# Nanobody mutations against bacterial serine acetyltransferase

Target, serine acetyltransferase: MLRKLNSLIKWIFSNDFRCGISYLRKRNIKFPHPIGIVIGKNVELGNNCTIYQNVTIGAKTEKDAKLKLYPKIGNNVVIGANALIIGDIKIGNNSYIGAGSVVLKDVDEGSVVVGNPAKVLR

Starting nanobody (numbered sequentially along the chain): DVQLVESGGGLVQPGGSLRLSCAASGRTFSTYFYGWFRQAPGKAREFVVAIFPNGVTADAVSLEGRFTISRDNAKNTVYLQINSLRPEDTAVYYCASGEQFGPGDDGGGIRADYWGQGTLVTVSS

All complexes were modeled, and all binding outcomes are predictions drawn from them rather than measurements.

## Trial 1: V56->P, T57->N, A58->G, F101->Y

In the binder's CDR2, V56 contacted target G110 and V112, T57 grazed V112, and A58 contacted V112 and L121. F101 in CDR3 lay against target Y96, V114 and L121, with backbone hydrogen bonds to Y96 and A99. The predicted verdict was sharply reduced binding. No reliable pose emerged. Proline and glycine may have distorted CDR2, but no mutation was isolated.

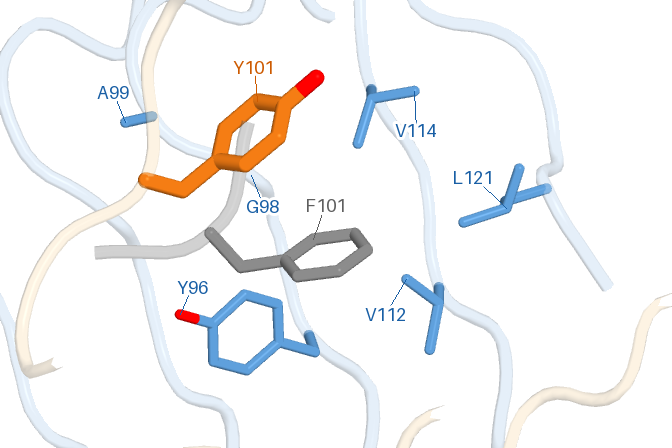
F101->Y overlaid on the parent pose near target Y96, V114 and L121, with the old side chain gray, the new one orange and target residues blue. Each close-up shows one of several predicted models, with close polar atoms joined by dashes; the description keeps to bonds found in a majority of the models.

## Trial 2: Q100->E

Binder Q100, in CDR3, rested on target Y52 and A99 and hydrogen-bonded to the A81 backbone. The variant was predicted to perform far worse than the parent sequence. Its placement was uncertain. Glutamate matches glutamine in size but is charged and lacks the amide hydrogen-bond donor, which may have cost the A81 bond.

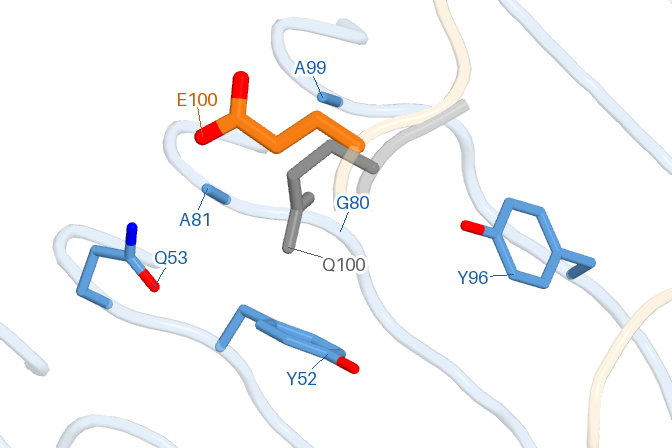
Q100->E near target Y52, A81 and A99.

## Trial 3: F52->Y, D59->P, E99->L, Q100->M

In CDR2, binder F52 contacted target Y96 and V112, while D59 brushed L121 and R122. In CDR3, E99 hydrogen-bonded to target H33 and touched Y52, and Q100 engaged Y52, A81 and A99. Following these mutations, much weaker binding was expected. No dependable complex resulted. Leucine and methionine cannot reproduce the polar side-chain bonds, one possible cause among several.

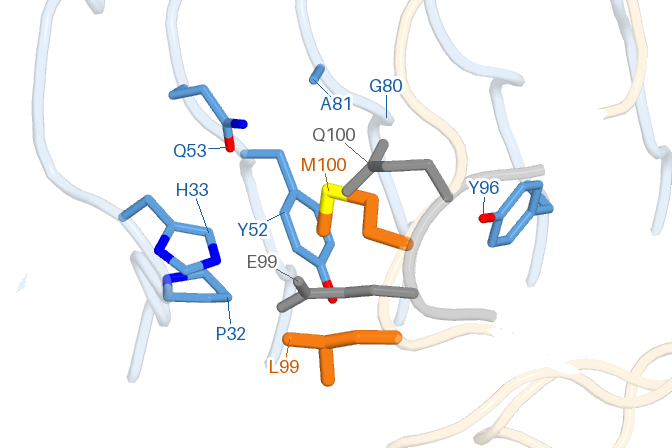
Q100->M and E99->L overlaid on the parent pose near target H33, Y52 and A81.

## Trial 4: F52->Y

This trial changed only binder F52, whose ring lay against target Y96 and V112. The variant was dropped, with far poorer predicted binding. It could not be placed reliably. The added hydroxyl may have been crowded or left without a partner in this largely nonpolar patch, which could also account for trial 3.

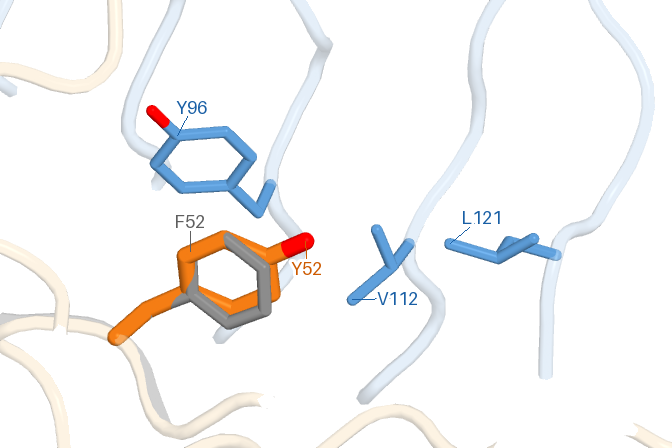
F52->Y overlaid on the parent pose beside target Y96, V112 and L121.

## Trial 5: F52->I, T57->Y, A58->D, D59->Q

Within CDR2, binder F52 and A58 covered target Y96, V112 and L121, while T57 and D59 made only glancing contacts. The mutations were flagged for a possible large loss of predicted affinity. The binding mode was unresolved. Removing the ring at 52 and placing a charge against V112 and L121 were both plausible causes.

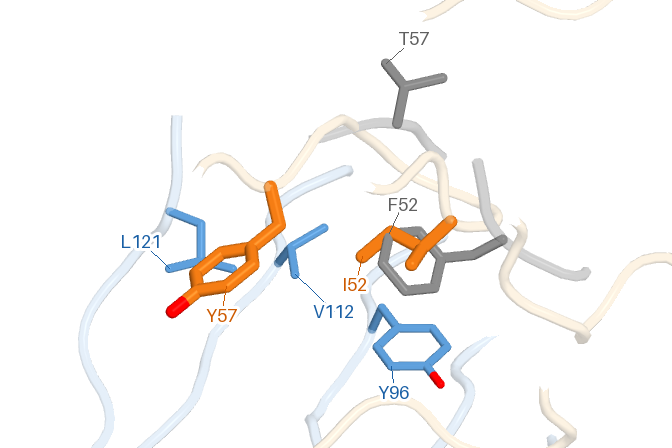
F52->I and T57->Y near target Y96, V112 and L121.

## Trial 6: F52->Y, P53->L, F101->V, G102->L

Binder F52 and F101 both contacted target Y96, which P53 grazed, and G102 in CDR3 lightly touched target A99. The computed verdict was greatly reduced binding. No trustworthy pose was found. Because F52->Y had been damaging alone, the result said little about the other mutations.

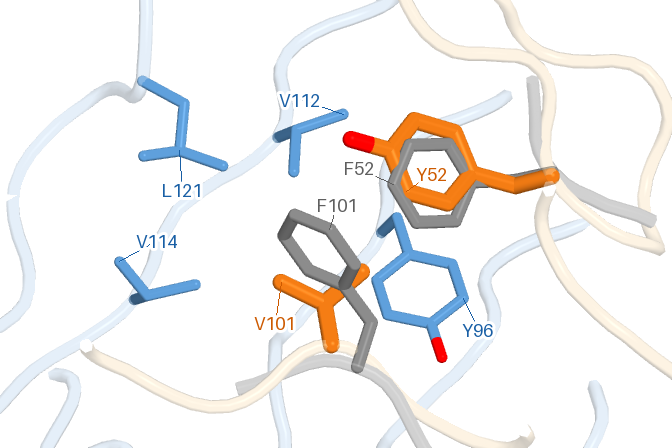
F101->V and F52->Y near target Y96, V112, V114 and L121.

## Trial 7: V56->T, T57->K, F101->L, G102->L

Binder V56 contacted target G110 and V112, and F101 covered Y96, V114 and L121. T57 and G102 only skimmed target V112 and A99, respectively. Against the target, the variant was predicted to perform better than the parent sequence, and it became the new parent.

T56 kept valine's contacts and gained a hydrogen bond to the target N94 backbone, while K57 remained peripheral. L101 retained Y96, V114 and the backbone pairing with A99. It gained G98 but lost L121 and the hydrogen bond to Y96. L102 settled against A99. Elsewhere, binder P53 and P103 gained packing on target Y96 and V114, respectively, and E99 lost its packing on Y52.

Threonine adds a hydroxyl to a valine-like shape, and the leucines may have fitted the nonpolar surface more closely, but their contributions could not be separated.

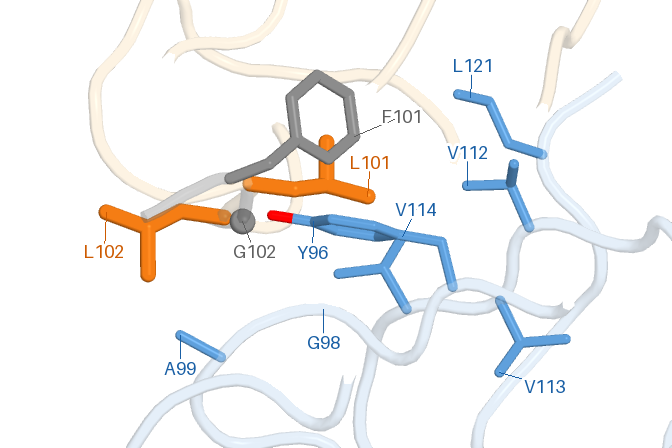
F101->L and G102->L near target Y96, G98, A99 and V114.

## Trial 8: P103->N

Binder P103, in CDR3, lay against target V114. Following P103->N, the target was expected to be bound better than by the parent sequence, and the mutation was carried forward. N103 contacted target G115 instead, with no new hydrogen bond. Releasing proline's backbone constraint may have let the loop settle, although the contacts alone did not explain the gain.

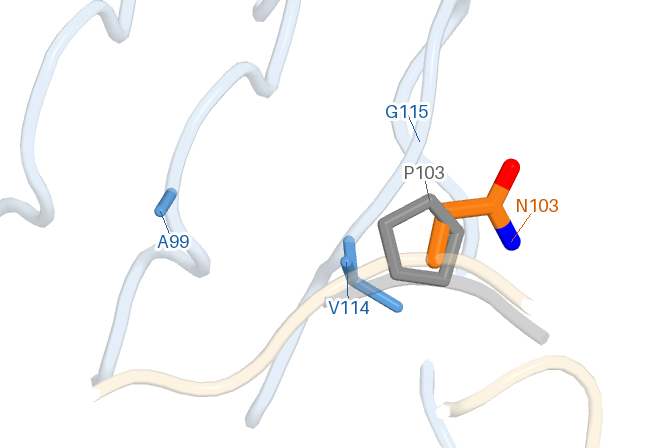
P103->N near target A99, V114 and G115.

## Trial 9: F52->D, D59->S, L102->I, G109->D

Binder F52 contacted target Y96 and V112. The other contacts were now marginal: D59 with target R122, L102 with A99 and V114, and G109 in CDR3 with V114. The variant was discarded, as its predicted binding was far weaker. It had no well-defined pose. Exchanging the ring at 52 for a carboxylate was a likely contributor.

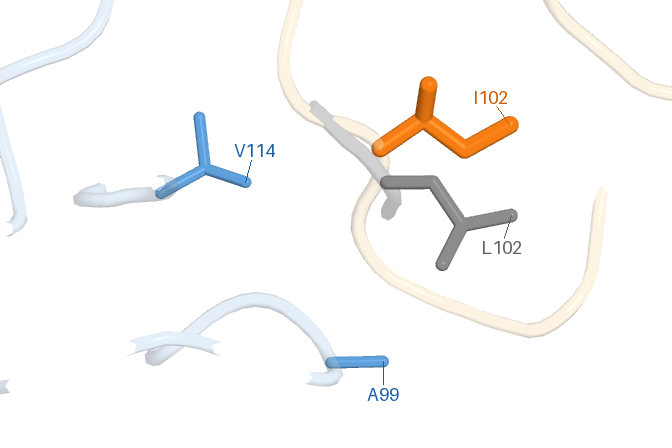
L102->I overlaid on the parent pose beside target A99 and V114.

## Trial 10: L101->F

Binder L101 lay against target Y96, G98 and V114 and paired with the A99 backbone. Restoring phenylalanine was flagged for a possible steep drop in computed affinity. No reliable complex formed. The starting design had accommodated F101, so the ring may have become incompatible with the since-altered CDR3, including L102 and N103.

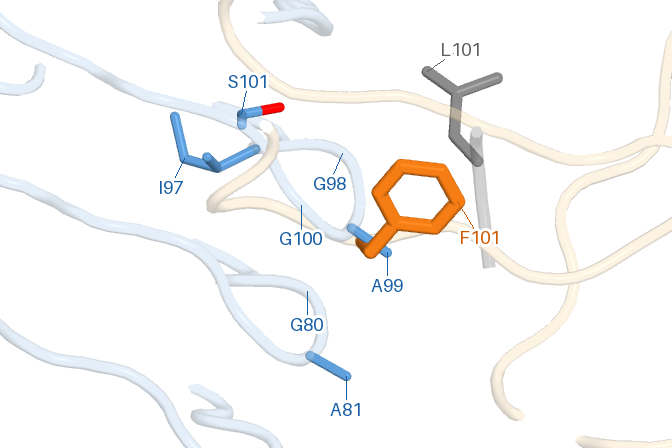
L101->F overlaid on the parent pose near target A81, G98 and A99.

## Trial 11: F52->R, N54->S, L101->N, G108->F

Binder N54, in CDR2, hydrogen-bonded to target N76 and S95 and touched V78. F52 and L101 both contacted target Y96, and G108 in CDR3 grazed L121. The predicted verdict was severely reduced binding. The pose was indeterminate. Polar replacements at 52 and 101 probably weakened nonpolar packing, and serine may have been too short for N54's bonds.

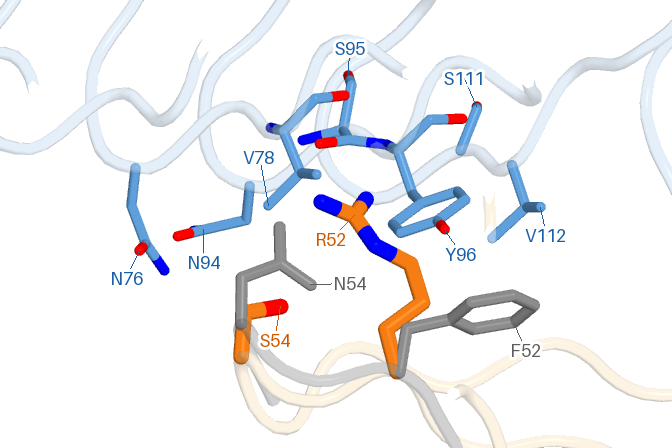
F52->R and N54->S overlaid on the parent pose near target N76, S95, Y96 and V112.

## Trial 12: Q100->S

Binder Q100 still contacted target Y52 and A99 and bonded to the A81 backbone. The serine variant performed far worse than the parent sequence in the prediction. It lacked a credible pose. Serine can donate a hydrogen bond but is much shorter. Together with Q100->E, this suggested that both reach and the amide mattered.

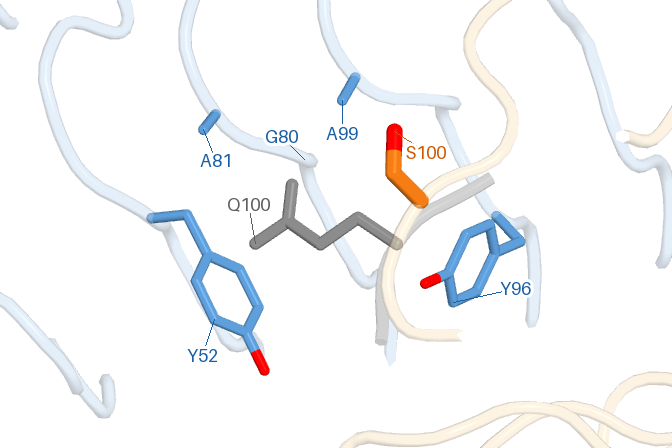
Q100->S near target Y52, A81 and A99.

## Trial 13: F52->L, T56->R, L101->F, N103->P

Binder F52 and L101 contacted target Y96, T56 bonded to the N94 backbone and touched G110, and N103 met G115. After these mutations, the target was expected to be bound far less well. No placement was convincing. L101->F had been damaging alone and N103->P reversed a predicted gain, leaving the CDR2 effects unclear.

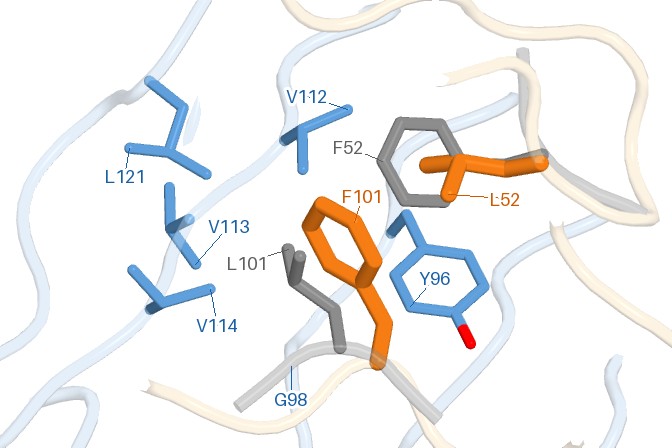
L101->F and F52->L near target Y96, G98, V112 and V114.

## Trial 14: F52->K, T56->Q, D59->V, N103->K

Binder F52 covered target Y96 and V112, T56 engaged N94 and G110, D59 skimmed R122, and N103 touched G115. The variant was rejected for much poorer modeled binding. Its orientation was uncertain. Lysine probably suited the patch at 52 poorly, and glutamine may have been too long to keep T56's bond.

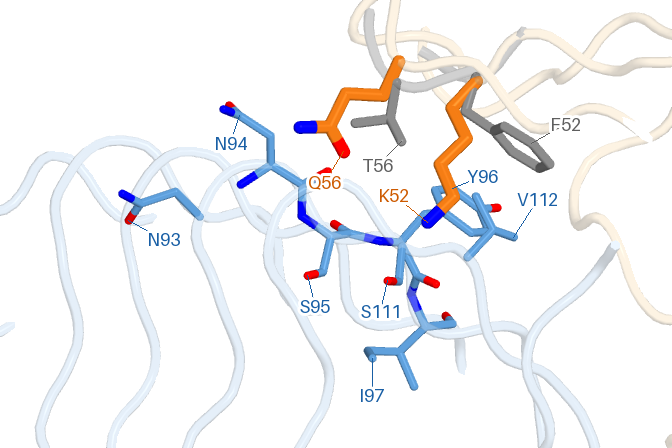
T56->Q and F52->K overlaid on the parent pose near target N94, Y96 and V112.

## Trial 15: P53->V, N54->K, E99->D, G109->F

Binder P53 rested on target Y96, and N54 bonded to N76 and S95. E99 and G109 only brushed target Y96 and V114, respectively. The set was flagged for a possible major loss of predicted affinity. No dependable pose emerged. Lysine may have disrupted N54's hydrogen bonds, though this was not tested alone.

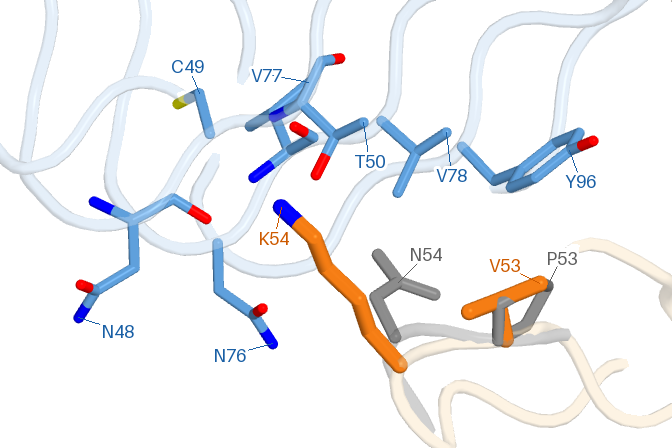
N54->K and P53->V overlaid on the parent pose near target N76, V78 and Y96.

## Final design

The best design came from trial 8 and carried V56->T, T57->K, F101->L, G102->L and P103->N. Its interface was modeled with confidence, and it was predicted to bind far better than the starting nanobody.

Final sequence: DVQLVESGGGLVQPGGSLRLSCAASGRTFSTYFYGWFRQAPGKAREFVVAIFPNGTKADAVSLEGRFTISRDNAKNTVYLQINSLRPEDTAVYYCASGEQLLNGDDGGGIRADYWGQGTLVTVSS

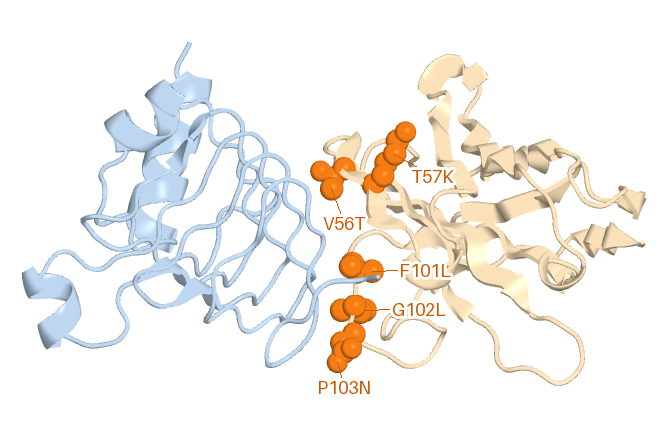
The final complex, with the target pale blue, the binder pale orange and side chains differing from the start as orange spheres.

## What the predictions favored

The predictions favored nonpolar packing on target Y96, V112, V114 and L121, bordered by hydrogen bonds to the target backbone. Single mutations supported phenylalanine over tyrosine at binder 52, glutamine over glutamate or serine at 100, and asparagine over proline at 103. In the final CDR3, leucine was preferred to phenylalanine at 101.

Less direct evidence supported compact polar residues in CDR2: N54 bonding to target N76 and S95, and T56 to N94. Binder P53, A58, CDR3 residue I110 and framework residues F47 and V61 completed the packing, on target Y96, V112, L121 and R122.

The main changes to avoid were shortening or charging Q100, restoring the ring at 101 in the final loop, and replacing F52. Every variant lacking F52 was predicted to bind far worse, although only tyrosine was tested alone.